# Fitting a Nanobody to a Roadblock/LC7 Surface

How can one binder satisfy both oily and charged groups? This site on a Roadblock/LC7 domain-containing protein from Hymenobacter mixes tryptophan, valine and proline with histidines, glutamates and arginines. Covering nonpolar surface is generally favorable, but polar groups stripped of water need new partners.

Target sequence: MSAATSQPEKVIQLIKAELPGLRVVAAIDVASGKCLASYCRPRAPAAEWVAEHHATTVRQQQLALQAWPGRPEQLTDMLIPMRRHLHLLRVARKGEWFVYLAVKADELSLALAREVLRMAMKRAGC

Starting nanobody (VHH): QVQLVESGGGLVQAGGSLRLSCAASGYTSSIFTMGWFRQAPGKEREGVAAMSFLSGRTLYADSVKGRFTISRDKGKNTVYLQMDSLKPEDTATYYCAAYGRDSDGDLEFQWGQGTQVTVSS

Co-folded model of the target and the binder:
């Protein structure tokens, strides 16, 4: 029996339970690009391979939003529907880490995937 | 489509060294990460080492840290895995892998055919 389940681990488990066809889900530290928790299907590459790329994307968007004149804006979601996959990420409230996931585009609608991600993070308190 | 070609596998005695190479060709401008996985008989495929083409950051499995070194040939999309102090437990098929955008622009992993490394006691 593990000790306390961290927020990242809790979110991963909630998403895994709701999306059984999930290829990869990872909780990723924005600054370092390190995985805090993850799940990948068997035979898929480890989640850490994708983590640095997506952390770089998040950092660039946060910098762009902070440089925008006017009131500050906080990145919440990035939704990247592609021909074969839906790629989604959601940034935790404090902006220090995010959850990234990918699902096949023909198995799940974008709206449902986004709602699962949003609710999992809400239920984990982040 | 990216094609990945591994070379450098073989048979070596425990304590010896091998150098694997993986050359990427085709639509290579879209590669974000390259590296190596391995699979021993009866075991699941596991990550060994990877290098980000975005930042140069390297990742290593704990079991190979200090013994294996991943490197890249700038100007070509070729990565190398220097494997020193080899142990019988390192015996596996080693696969080159690349993560990036495929010809349709989707984010995908591409795999080589694998090269056998056998470490004898």
């Amino acid at each position: 029996m593990s000790a306390a389940t961290s927020q990242p681990e809790k979110v991963i488990q909630l998403i895994k339970a709701e999306l059984p066809g999930l290829r990869v889900v990872a909780a990723i530290d924005v600054a370092s690009g390190k995985c805090l928790a993850s799940y990948c299907r068997p035979r898929a590459p480890a989640a850490e391979w994708v983590a640095e790329h997506h952390a770089t994307t998040v950092r660039q968007q946060q910098l762009a939003l902070q440089a925008w004149p006017g009131r500050p804006e906080q990145l919440t979601d990035m939704l990247i529907p592609m021909r074969r996959h839906l790629h989604l990420l959601r940034v935790a409230r404090k902006g220090e880490w995010f959850v990234y996931l990918a699902v096949k585009a023909d198995e799940l609608s974008l709206a449902l995937a986004r709602e699962v991600l949003r609710m999992a993070m809400k239920r984990a308190g982040c | 489509q990216v094609q990945l070609v591994e070379s450098g596998g073989g048979l070596v005695q425990a304590g010896g060294s091998l150098r694997l190479s993986c050359a990427a060709s085709g639509y290579t401008s879209s590669i974000f990460t390259m590296g190596w996985f391995r699979q021993a008989p009866g075991k699941e495929r596991e990550g060994v080492a990877a290098m980000s083409f975005l930042s140069g950051r390297t990742l290593y499995a704990d079991s190979v840290k200090g013994r294996f070194t991943i490197s890249r040939d700038k100007g070509k999309n070729t990565v190398y895995l220097q494997m020193d102090s080899l142990k019988p437990e390192d015996t596996a098929t080693y696969y080159c892998a690349a993560y990036g955008r495929d010809s349709d622009g989707d984010l995908e992993f591409q795999w080589g055919q694998g090269t056998q490394v056998t470490v004898s006691s």

All structures and outcomes here were predicted by computation, and none was verified by measurement. Numbering runs sequentially along each chain and follows no antibody convention. Each variant was compared with the incumbent, the best design up to that point.

## 1. Position 97

The modeled complex suggested that A to G at position 97 left binding about unchanged. The CDR3 alanine had rested against target W49, which glycine only grazed. Its methyl group apparently contributed little, and the starting design remained the incumbent.

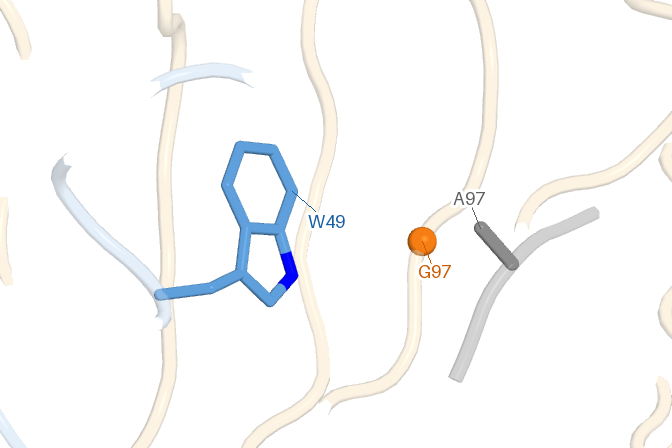
A to G at position 97 beside target W49, with the old side chain gray, the new one orange and target residues blue. In every panel, a dashed line is a polar contact in that particular model; the text counts only contacts that most of the models share.

## 2. Positions 35, 52 and 101

With G to Y at position 35, S to I at position 52 and R to F at position 101, the complex was predicted to form far less readily. The original residues, one in each CDR, had only brushed target W49, E52 and M82, respectively. The variant could not be placed reliably and was dropped. Added bulk may have crowded the interface, but no single substitution could be blamed.

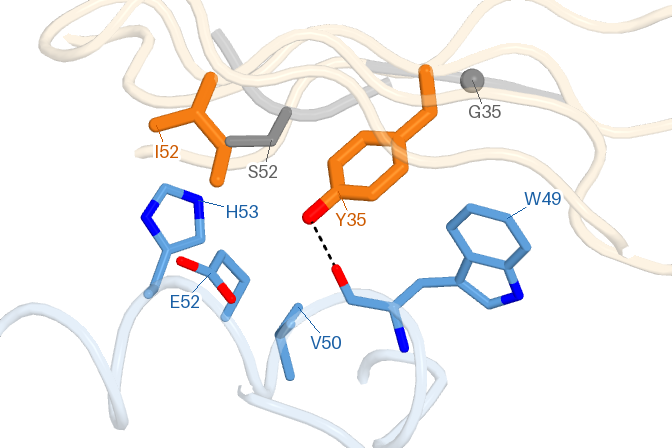
G to Y at position 35 and S to I at position 52, with target W49, V50, E52 and H53.

## 3. Positions 55, 99 and 106

The variant with S to Q at position 55, Y to E at position 99 and D to K at position 106 was a far weaker predicted binder than the incumbent. In CDR2, S55 had hydrogen-bonded to target E52. In CDR3, Y99 had leaned on target V50, while D106 had hydrogen-bonded to the target's R84 and H85 backbone and its H85 and H87 side chains.

Lysine cannot accept such bonds and would bring positive charge near arginines. That was one plausible cause among three, since the discarded variant gave no trustworthy pose.

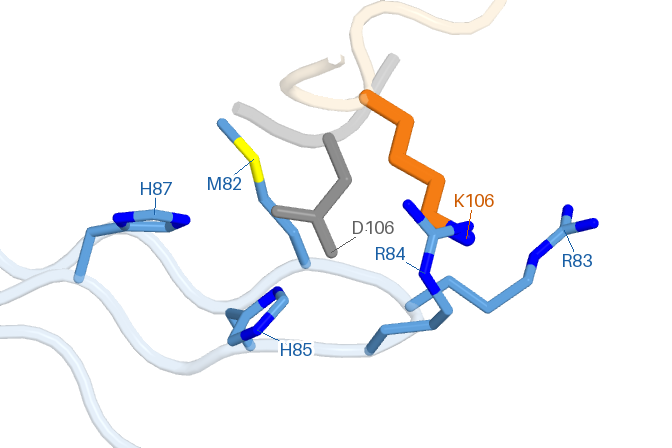
D to K at position 106, laid onto the earlier design's pose, with target M82, R83, R84, H85 and H87.

## 4. Position 107

Modeling suggested that L to S at position 107 loosened binding. This CDR3 leucine had lain against target M82 and H87. The new geometry was uncertain, but a small polar serine probably could not cover the same surface. Leucine stayed.

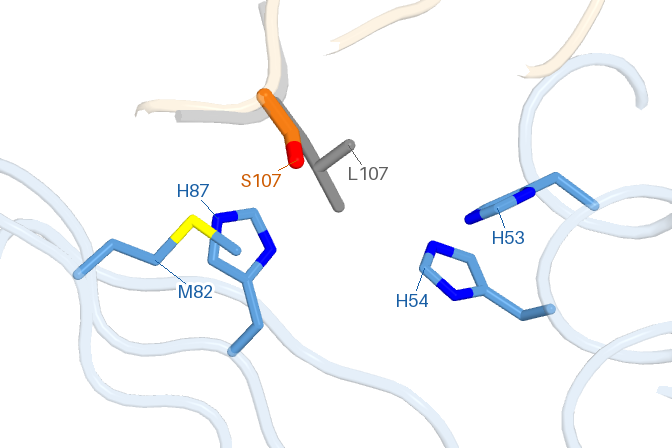
L to S at position 107, with target H53, H54, M82 and H87.

## 5. Positions 34, 57 and 107

After M to W at position 34, R to V at position 57 and L to Y at position 107, the complex was expected to form far less readily. M34 in CDR1 had scarcely reached target W49, whereas R57 in CDR2 had contacted target E52 and hydrogen-bonded to the target's S32 backbone. A valine side chain cannot make that bond, and either new aromatic ring might have fitted poorly. No dependable pose distinguished these possibilities, and none of the substitutions was kept.

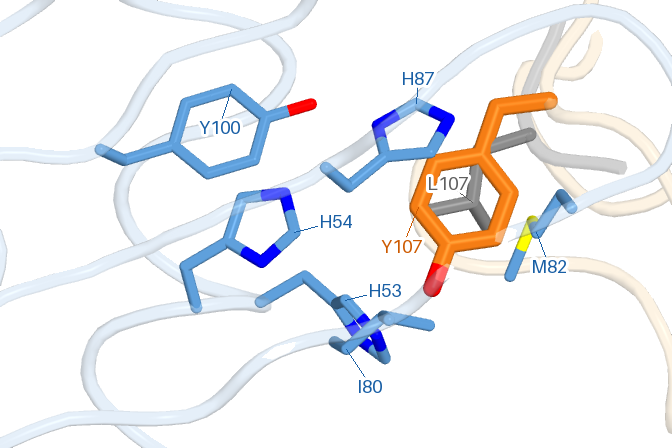
L to Y at position 107, with target H53, H54, I80, M82, H87 and Y100.

## 6. Position 32

The variant with F to V at position 32 was a weaker predicted binder. The CDR1 phenylalanine had sat against target H53, and the valine variant had no clear placement. A short, branched side chain probably could not replace a broad ring beside histidine, so F32 remained.

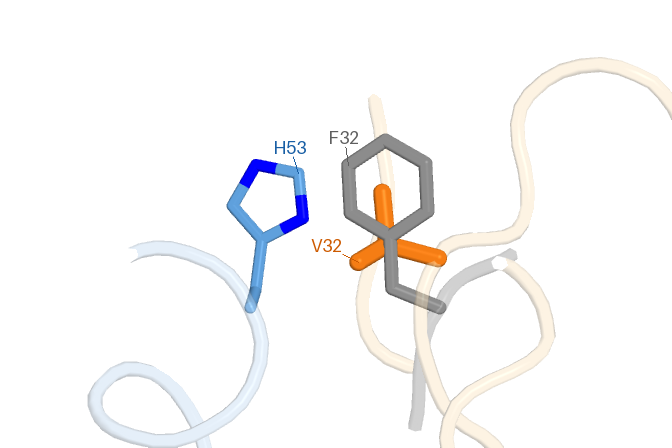
F to V at position 32 beside target H53.

## 7. Positions 50, 104 and 109

The model suggested that A to I at position 50, D to Y at position 104 and F to W at position 109 together loosened binding. A50 in CDR2 had touched target W49. In CDR3, D104 had formed salt bridges with target R83 and R84, and F109 had covered target P45, W49 and V50. All three side chains grew and a charge vanished, but the unresolved pose left their separate effects unknown. The incumbent stood.

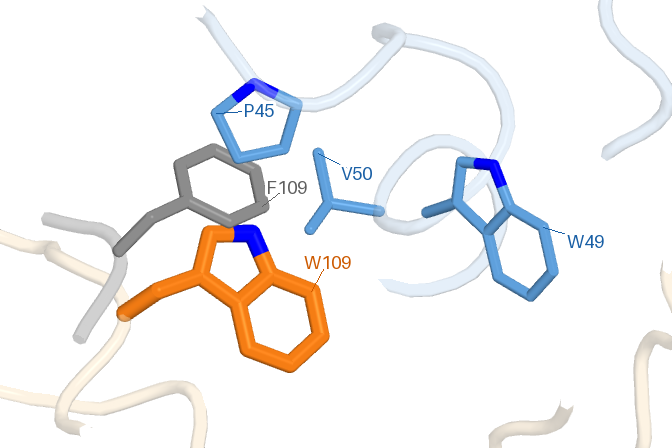
F to W at position 109, with target P45, W49 and V50.

## 8. Position 50

With A to V at position 50 alone, the complex was predicted to form far less readily. No convincing arrangement emerged, but alanine's contact with target W49 may have left no room for a branched side chain. The same crowding could have affected isoleucine in variant 7. Alanine was retained.

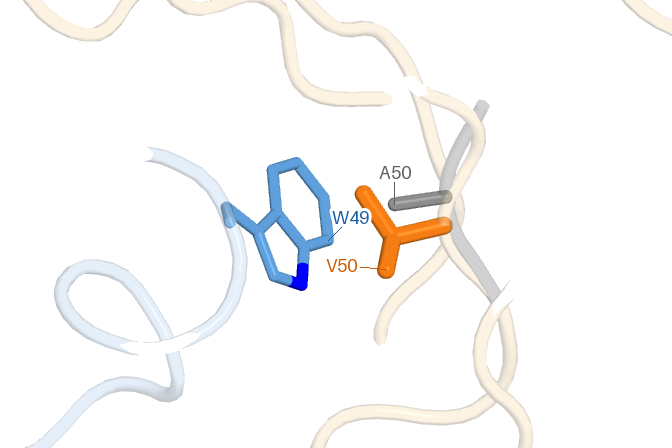
A to V at binder position 50 beside target W49.

## 9. Position 98

The variant with A to I at position 98 was a stronger predicted binder and became the incumbent. Both side chains at this CDR3 position only skimmed target W49, so direct contacts did not explain the gain.

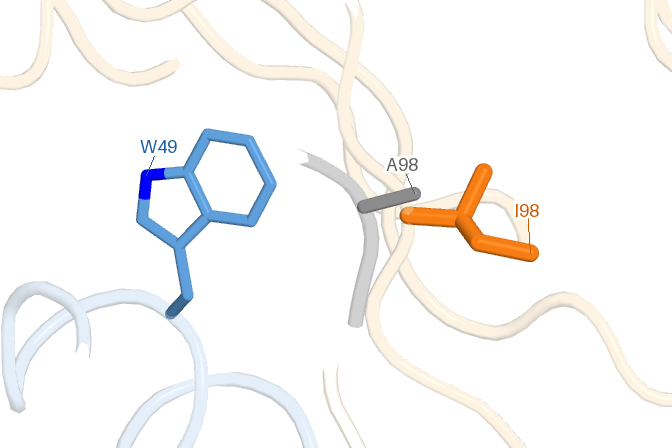
A to I at position 98 near target W49.

## 10. Position 32

Modeling suggested that F to K at position 32 loosened binding relative to the new incumbent. Lysine removed the ring that had met target H53, and its own placement was unreliable. With both valine and lysine disfavored, an aromatic face seemed useful here, and phenylalanine stayed.

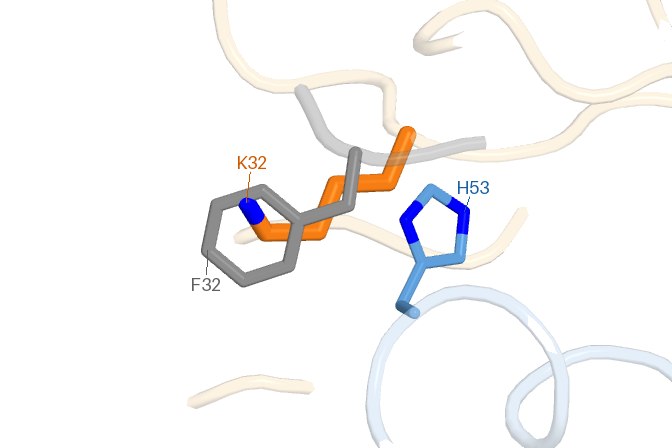
F to K at position 32 beside target H53.

## 11. Position 109

With F to W at position 109 alone, the complex was predicted to form far more readily, and this variant became the incumbent. Tryptophan met the same target residues, P45, W49 and V50, and its larger ring system probably covered them more fully. Binder T33 and A97 lost their contacts with target W49, at no evident net cost.

Variant 7 had included this substitution in a slightly different background, where its companions had probably masked the benefit.

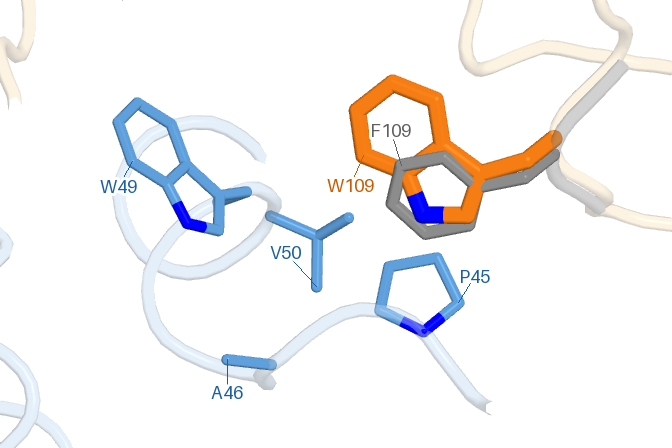
F to W at position 109, with target P45, A46, W49 and V50.

## 12. Positions 52, 98 and 101

The variant with S to N at position 52, I to A at position 98 and R to V at position 101 was a stronger predicted binder, and all three substitutions were carried forward. Glancing contacts became firmer ones: binder N52 settled against target E52, and binder V101 against target M82. Position 98 returned to alanine, with no persistent target contact before or after.

Elsewhere, binder D104 lost its salt bridge to target R83, and binder L107 left target M82. Closer fit at positions 52 and 101 may have outweighed those losses, although neither substitution was tested alone.

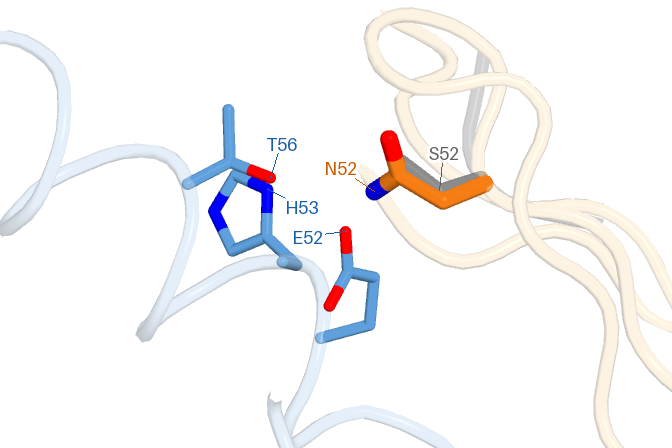
S to N at position 52, with target E52, H53 and T56.

## 13. Position 109

The modeled complex suggested that W to I at position 109 greatly loosened binding. Isoleucine still reached target P45 and W49 but missed V50. Binder F37 lost target P45, and binder L59 and A61 lost target W49. Contacts gained by binder T33 and A97 with W49, and by binder Y99 with P45, did not compensate. Hydrophobicity without tryptophan's breadth appeared insufficient, so W109 stayed.

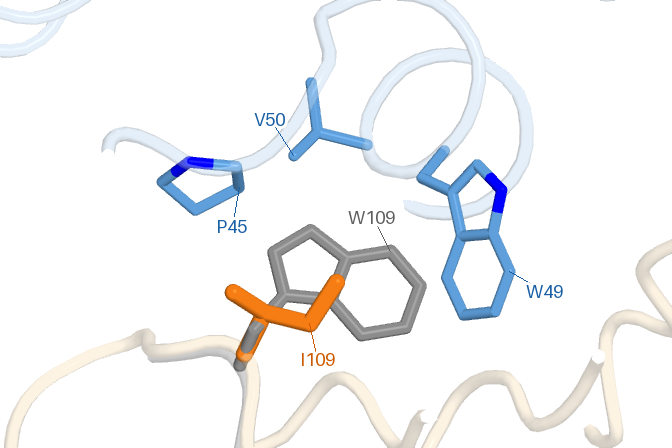
W to I at position 109, with target P45, W49 and V50.

## 14. Positions 106, 108 and 109

After D to E at position 106, E to Q at position 108 and W to V at position 109, the complex was expected to form far less readily. Binder E106 touched target H85 but lacked aspartate's hydrogen bonds. Neutral Q108 gave up salt bridges to target R23 and R84 and merely grazed target P45, the only partner V109 retained.

The binder shifted, gaining contacts through its F32, T33 and N52 while losing others through F37 and L59. Any of the three CDR3 substitutions could have contributed, and none was kept.

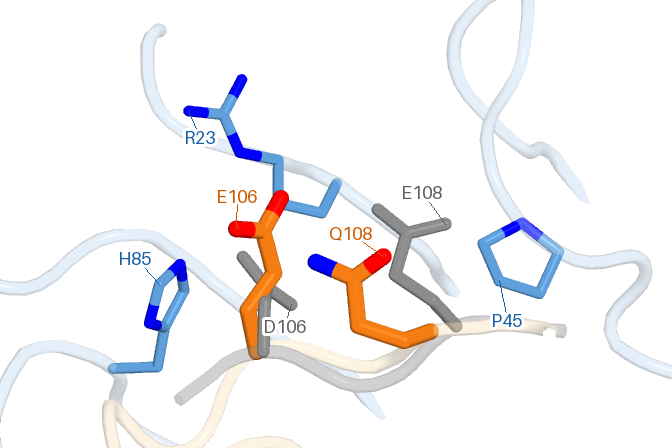
D to E at position 106 and E to Q at position 108, with the old binder laid onto the new pose beside target R23, P45 and H85.

## 15. Position 104

The variant with D to N at position 104 was a roughly equivalent predicted binder, so the incumbent remained. A salt bridge to target R84 gave way to a hydrogen bond from the binder's backbone to target R83. Binder D102 also lost its bridge to R84, D106 its bond to the target's H85 backbone, and L54 its contact with target T56. The lost bridges may have been worth little, as is common for ion pairs exposed to water.

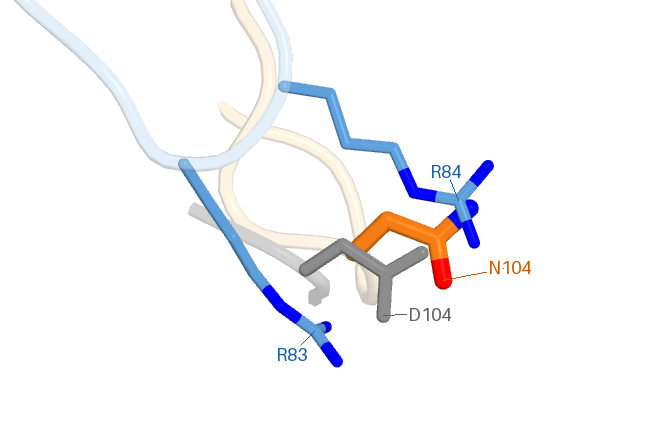
D to N at position 104, with target R83 and R84.

## What this target wants from a binder

The best design was variant 12, predicted to bind far better than the start. It carried S to N at position 52, R to V at position 101 and F to W at position 109.

Final sequence: QVQLVESGGGLVQAGGSLRLSCAASGYTSSIFTMGWFRQAPGKEREGVAAMNFLSGRTLYADSVKGRFTISRDKGKNTVYLQMDSLKPEDTATYYCAAYGVDSDGDLEWQWGQGTQVTVSS

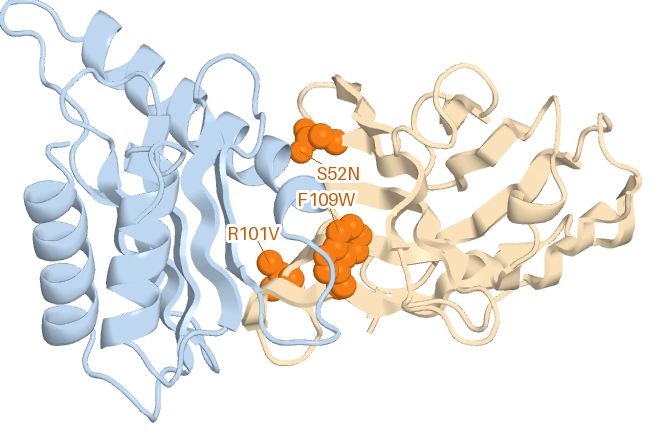
The whole final complex, with the target pale blue, the binder pale orange and side chains that differ from the start as orange spheres.

The predictions most clearly favored a broad aromatic side chain, tryptophan, at binder position 109, over target P45, W49 and V50. Single substitutions also supported a small alanine at position 50 against target W49, an aromatic ring at 32 against target H53, and leucine at 107 beside target H87.

Evidence from combined substitutions was less direct. It favored binder D106 as a short hydrogen-bond acceptor for target R84, H85 and H87, and acidic E108 opposite target R23 and R84. It also favored binder N52 and V101 against target E52 and M82, respectively. Glycine at binder position 97 and asparagine at 104 were tolerated.

The predictions argued against aliphatic replacements at binder position 109, branching at 50, loss of the ring at 32, serine at 107 and, more tentatively, lengthening or reversing the charge of D106.